The target was a luciferase domain-containing protein from Nonomuraea jiangxiensis, possibly a single domain of it. The site was a largely helical surface mixing nonpolar and charged side chains, faced by a 74-residue minibinder.

Target sequence: MGRVTRRHPAVREPAFPYAAQAIDSLRSWPALAPAHHDNGVVFTAEDREIVRFNGRGTAHLHLTRPVLDRLMDVLAKSVHLGLATEPGWVVISLEDSMDLHALLALVSVAIKANAEPPAEETVTDGMTSRG

Starting binder: DEEEILKYYFEYLIKFNQKLLNGDDDSSEFLAILISLANNISKFSSPAAIILYLLIKLLIDEFKEKLKKKKKKK

The binder's helix 1 lay along the target stretch from M98 to K112, while helix 3 reached target R70, L71 and V74. Nothing was measured in a lab: the structures, and the interface score that judged each effect, were computed. Each step mutated the template, the best binder so far. Mutated positions below are the binder's, and their contact partners are the target's.

## Step 1: positions 6, 20, 21, 62

The mutations were L to K at position 6, L to F at 20, L to N at 21 and E to R at 62. L6 had touched target M98, L20 K112, and L21 both I111 and K112, while E62 formed a salt bridge with K112.

Predicted affinity was far lower, with no reliable placement of the binder. Losing nonpolar contacts and setting a positive charge beside target K112 were both plausible causes.

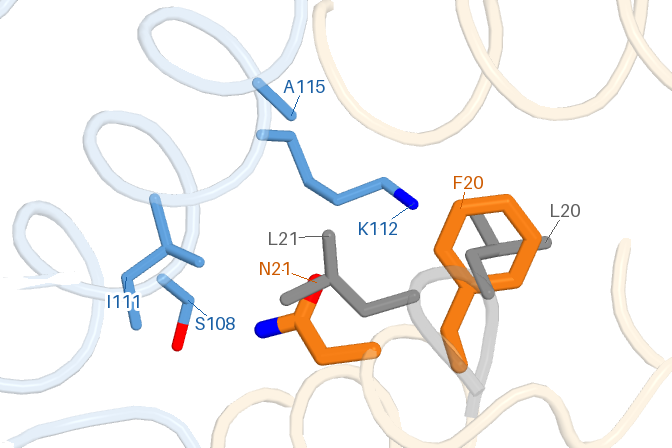
L to N at position 21 and L to F at 20 near target I111 and K112, with old side chains gray, new ones orange and target residues blue. The close-ups each come from a single predicted structure, whose polar contacts are dashed; the description keeps to bonds found in a majority of the models.

## Step 2: positions 10, 17, 54, 58

This step changed F to L at position 10, N to Y at 17, L to A at 54 and L to V at 58. F10 had rested on target M98, H101, A102 and A105, and N17 hydrogen-bonded to S108. L54 had covered L71 and V74, and L58 met R70.

The set was predicted to be severely damaging, and the binding mode was uncertain. Smaller side chains may have left gaps under both helices.

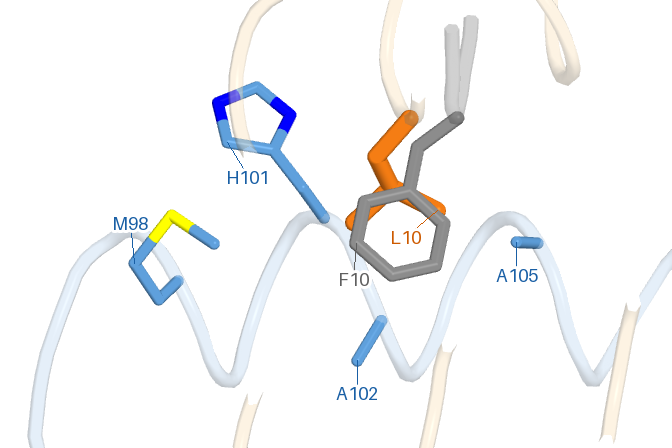
F to L at position 10, with target M98, H101, A102 and A105.

## Step 3: positions 7, 54, 61

K became N at position 7, L became Y at 54 and D became Q at 61. These had contacted target H101, the L71 and V74 pair, and R70, respectively.

The variant was far inferior by the score and had no trustworthy pose. Neutral glutamine could not keep the salt bridge to target R70, and tyrosine may have crowded L71.

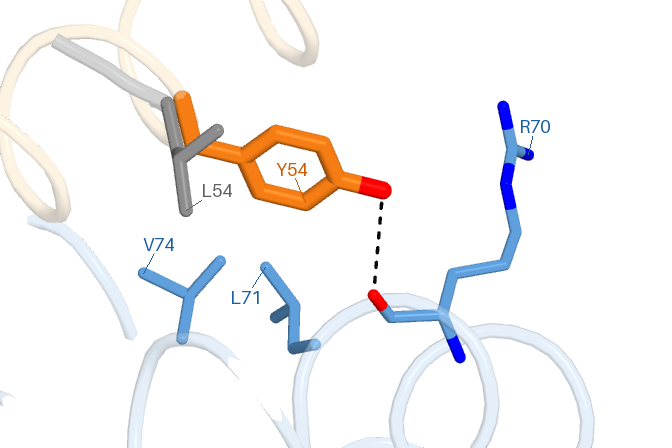
L to Y at position 54, with target R70, L71 and V74.

## Step 4: positions 6, 14, 54, 61

The mutations were L to N at position 6, I to S at 14, L to I at 54 and D to N at 61. I14 had sat among target W29, L104, A105 and S108; the others touched M98, L71 and V74, and R70, in that order.

Predicted affinity fell steeply, leaving no dependable complex. Reduced nonpolar surface on helix 1 and removal of the charge facing target R70 may both have contributed.

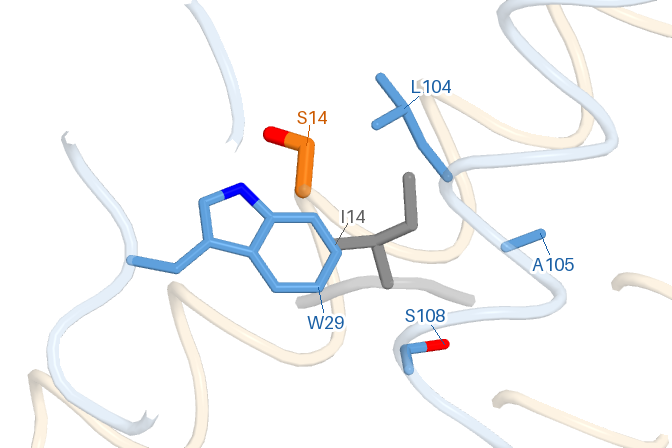
I to S at position 14, overlaid on the template's pose, with target W29, L104, A105 and S108.

## Step 5: positions 21, 62

L went to V at position 21, which had touched target I111 and K112. E went to D at 62, which paired with K112 but lay near the like-charged E116.

Predicted affinity was lower. D62 kept the salt bridge, whereas V21 reached only I111, suggesting that valine was too short to cover the hydrocarbon stem of target K112.

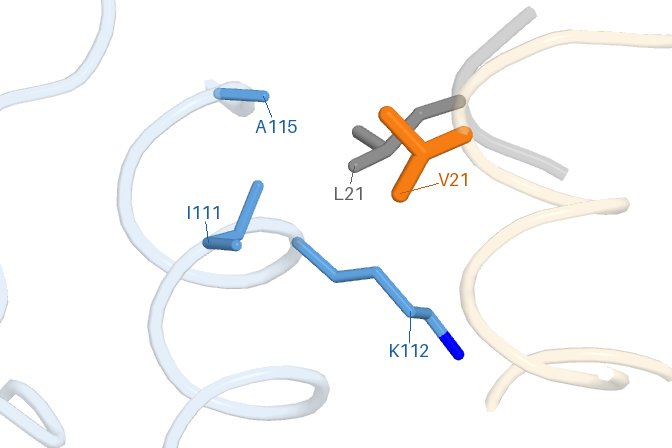
L to V at position 21, with target I111, K112 and A115.

## Step 6: positions 14, 50, 61

This step changed I to A at position 14, I to Q at 50 and D to E at 61. I14 had contacted target W29, L104, A105 and S108, I50 lay on V74, and D61 paired with R70.

The combination was predicted to be advantageous and became the template. A14 touched only W29, while Q50 and E61 kept their partners. Binder Q18, P47 and L55 gained target W29, S78 and L71, respectively, and binder E11 lost its packing on H101. A subtle reseating may have outweighed the smaller side chain at 14.

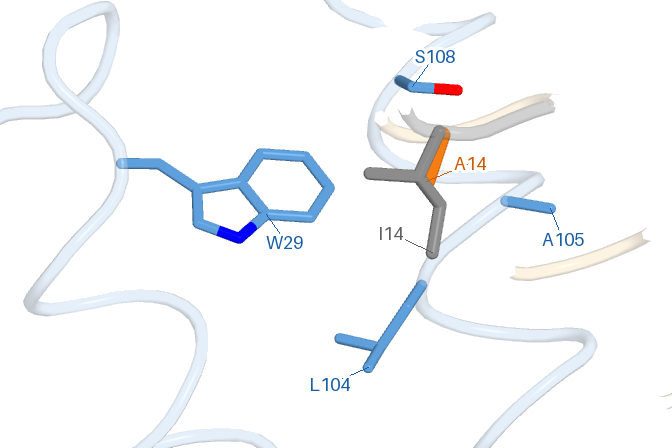
I to A at position 14, with target W29, L104, A105 and S108.

## Step 7: positions 55, 58

L became Y at position 55, which had nestled against target L71, A105 and L106. L became M at 58, which had touched R70 and L71.

The pair was predicted to be highly damaging, and no pose was convincing. A polar-tipped ring may have fitted poorly in the nonpolar space between target helices, though methionine could have contributed.

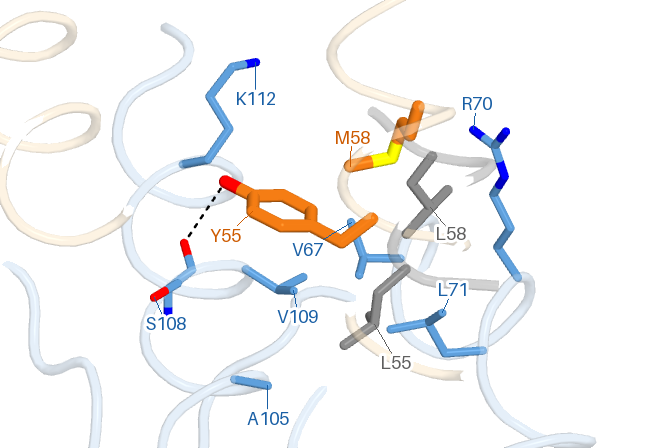
L to Y at position 55 and L to M at 58, with target R70, L71, A105 and V109.

## Step 8: positions 14, 59

The mutations were A to Y at position 14, whose only partner was target W29, and L to T at 59, which had grazed K112.

This variant was superior by the score and replaced the template. Y14 spanned W29, L104 and A105, T59 stayed marginal, and binder L55 gained target V109. The ring probably covered surface that alanine had left open, although its effect was not isolated.

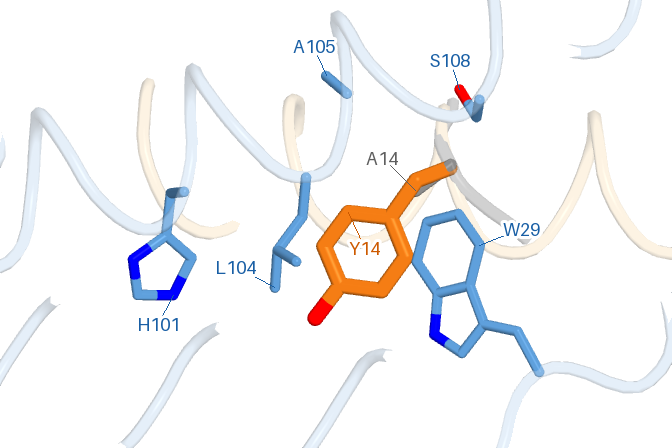
A to Y at position 14, with target W29, L104 and A105.

## Step 9: positions 10, 13, 47, 54

F went to Y at position 10, L to M at 13, P to Q at 47 and L to V at 54. F10 had covered target M98, H101, A102 and A105, L13 brushed A105 and S108, P47 touched S78, and L54 touched L71.

Predicted affinity was much lower. Q47 hydrogen-bonded to the target V79 backbone, V54 added V74, and M13 had no lasting contact. Both Y10 and Y14 lost A105, and binder N17 lost its bond to S108, so helix 1 may have sat less snugly.

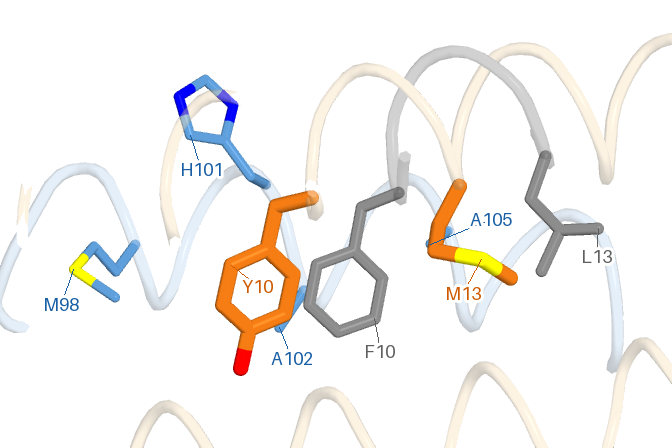
F to Y at position 10 and L to M at 13, with target M98, H101, A102 and A105.

## Step 10: positions 11, 51, 54

This step changed E to D at position 11, I to L at 51 and L to E at 54. E11 had skimmed target H101, I51 lay on V74 and L81, and L54 on L71.

The mutations were predicted to be tolerated, scoring about the same, and were not kept. D11 hydrogen-bonded to H101, L51 met V74, L75 and S78, and E54 paired with R70 while still touching L71. These contacts perhaps offset binder Y14 losing A105 and Q50 losing V74 and K77.

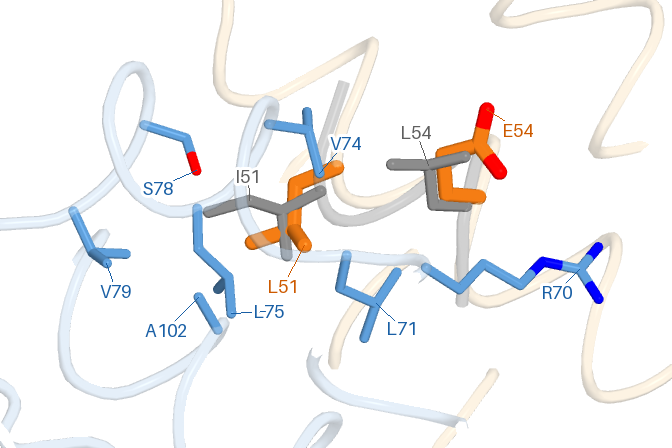
I to L at position 51 and L to E at 54, with target R70, L71, V74, L75 and S78.

## Step 11: positions 3, 6, 10, 14

The mutations were E to W at position 3, L to F at 6, F to Y at 10 and Y to K at 14. The first three had all touched target M98, while Y14 covered W29, L104 and A105.

By the score this was greatly inferior, with no credible docking. Larger side chains may have crowded target M98, and lysine put a charge against a nonpolar patch.

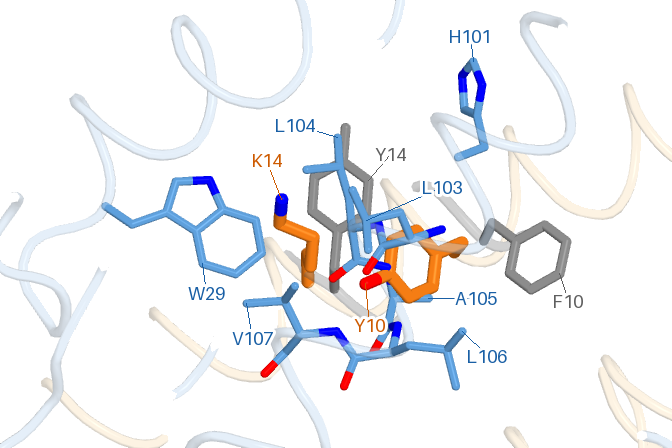
F to Y at position 10 and Y to K at 14, overlaid on the template's pose, with target W29, H101, L104 and A105.

## Step 12: positions 14, 58

Y returned to A at position 14, where the ring had met target W29, L104 and A105. L became F at 58, which had leaned on R70.

Predicted affinity dropped. F58 spread over V67, R70 and L71, but A14 retained only W29. With step 8, this supported a benefit from tyrosine, though a cost from F58 remained possible.

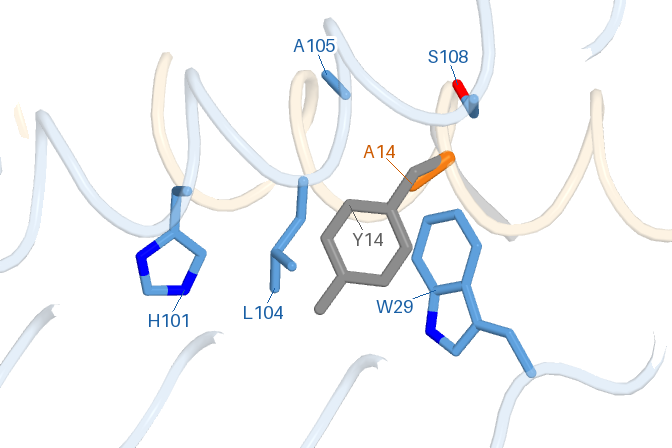
Y to A at position 14, with target W29, L104 and A105.

## Step 13: positions 21, 35, 47, 51

L went to I at position 21, I to E at 35, P to V at 47 and I to L at 51. L21 had touched target I111 and K112, P47 S78, and I51 V74 and L81; I35, in helix 2, had no regular partner.

Predicted affinity was higher, making this the template. I21 kept its partners and E35 stayed clear. V47 added K77 and L51 added L71 and L106, although binder Q50 left V74. Fuller packing between target helices was a plausible reason, but leucine at 51 had brought no net gain in step 10's combination.

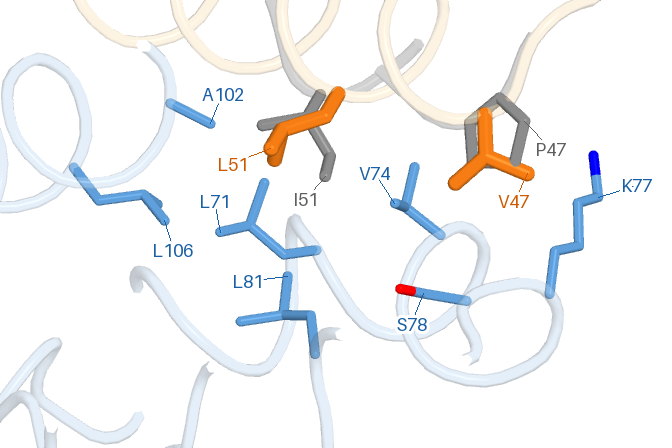
I to L at position 51 and P to V at 47, with target L71, V74, K77, S78, L81 and L106.

## Step 14: positions 10, 14, 22, 55

This step changed F to W at position 10, Y to L at 14, N to I at 22 and L to F at 55. F10 and Y14 had covered target W29 and much of M98 to A105. N22 had grazed P30 and A31, and L55 met L71, A105 and L106.

The changes were predicted to be very damaging, and the binder's position was unresolved. Larger rings at 10 and 55 may have overfilled the space around target A105.

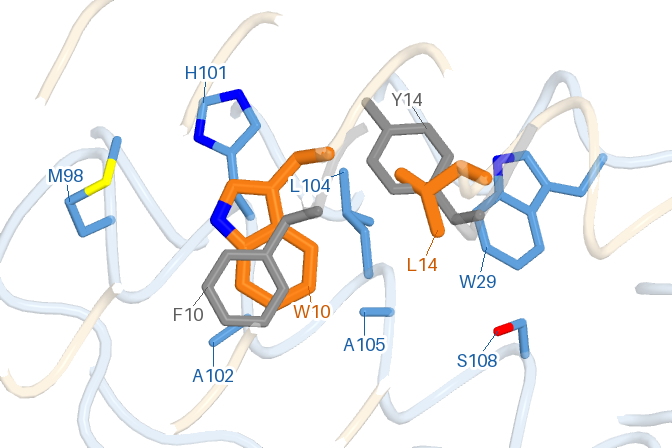
F to W at position 10 and Y to L at 14, with target W29, M98, H101, L104 and A105.

## Step 15: positions 7, 10, 59

K became N at position 7, F became N at 10 and T became M at 59. K7 had hydrogen-bonded to target S97 and lain along M98 and H101. F10 had covered M98, H101, A102 and A105, and T59 brushed V109 and K112.

Predicted affinity was far lower, and the binder shifted. N7 only skimmed H101, N10 bonded to the H101 and A105 backbone, and M59 reached K112. Binder Y14 lost L104 and A105, and N17 its bond to S108. The new polar contacts apparently could not replace the lost packing.

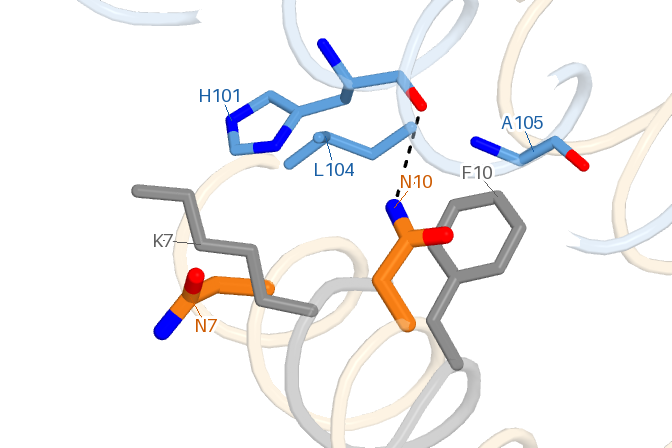
F to N at position 10 and K to N at 7, with the template overlaid on the new pose beside target H101, L104 and A105.

## Step 16: positions 7, 48, 51, 57

The mutations were K to L at position 7, A to V at 48, L to G at 51 and K to E at 57. K7 had bonded to target S97, A48 touched M98, L51 sat among L71, V74, L81 and L106, and K57 grazed R70.

The result was markedly inferior by the score, without a reliable arrangement. Glycine probably left a cavity and loosened helix 3, while leucine could not supply lysine's hydrogen bond.

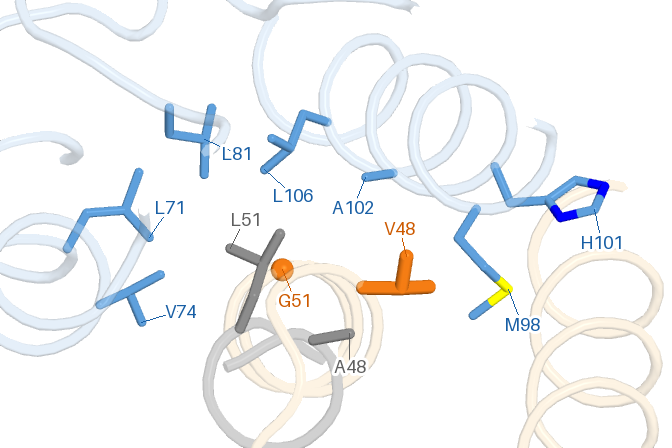
L to G at position 51 and A to V at 48, with target L71, V74, L81, M98 and L106.

## Step 17: positions 6, 13, 54, 59

L went to Y at position 6, L to H at 13, L to M at 54 and T to S at 59. L6 had touched target M98 and L54 both L71 and V74. L13 had brushed A105 and S108, and T59 V109 and K112.

Predicted affinity fell sharply. Y6 added H101 and A102, and H13 bonded to S108, but M54 lost L71, S59 had no lasting contact, and binder K7 left S97 and M98. Tyrosine may have displaced K7, though the contacts did not clearly explain so large a drop.

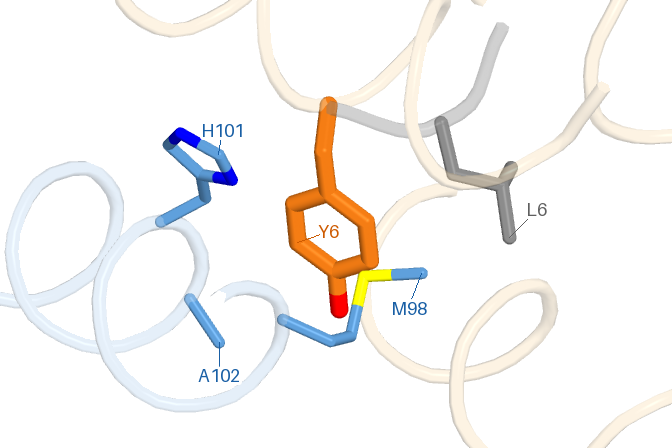
L to Y at position 6, with target M98, H101 and A102.

## The resulting design

The best design came from step 13 and carried the mutations of steps 6, 8 and 13. It was far superior to the start by the score, with a confidently modelled interface.

Final binder: DEEEILKYYFEYLYKFNQKLINGDDDSSEFLAILESLANNISKFSSVAAQLLYLLIKLTIEEFKEKLKKKKKKK

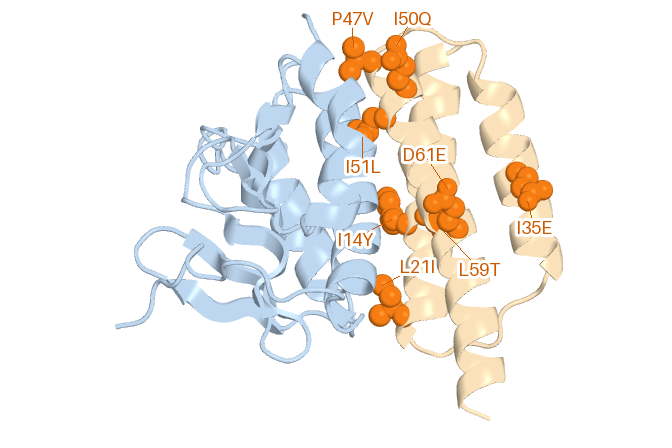
The final complex, with the target pale blue, the binder pale orange and side chains differing from the start as orange spheres.

Because mutations came in groups, individual preferences remained inferences. The predictions favored a nonpolar core: binder F10 over target M98 to A105, Y14 against W29 and L104, and leucines at 51 and 55 between L71 and L106. Leucines at 6, 54 and 58 flanked it, though glutamate at 54 was tolerated in one combination. Leucine or isoleucine at 21 covered target I111 and K112.

Around that core, the favored design held acidic residues at 61 and 62 facing target R70 and K112. Binder K7, N17, Q18 and Q50 hydrogen-bonded to target S97, S108, W29 and K77, respectively. The predictions argued against sets that replaced F10 or K7, put rings at 55, emptied 51 or removed the negative charge at 61 or 62. New hydrogen bonds did not rescue variants in which helix 1 lost its seating on the target.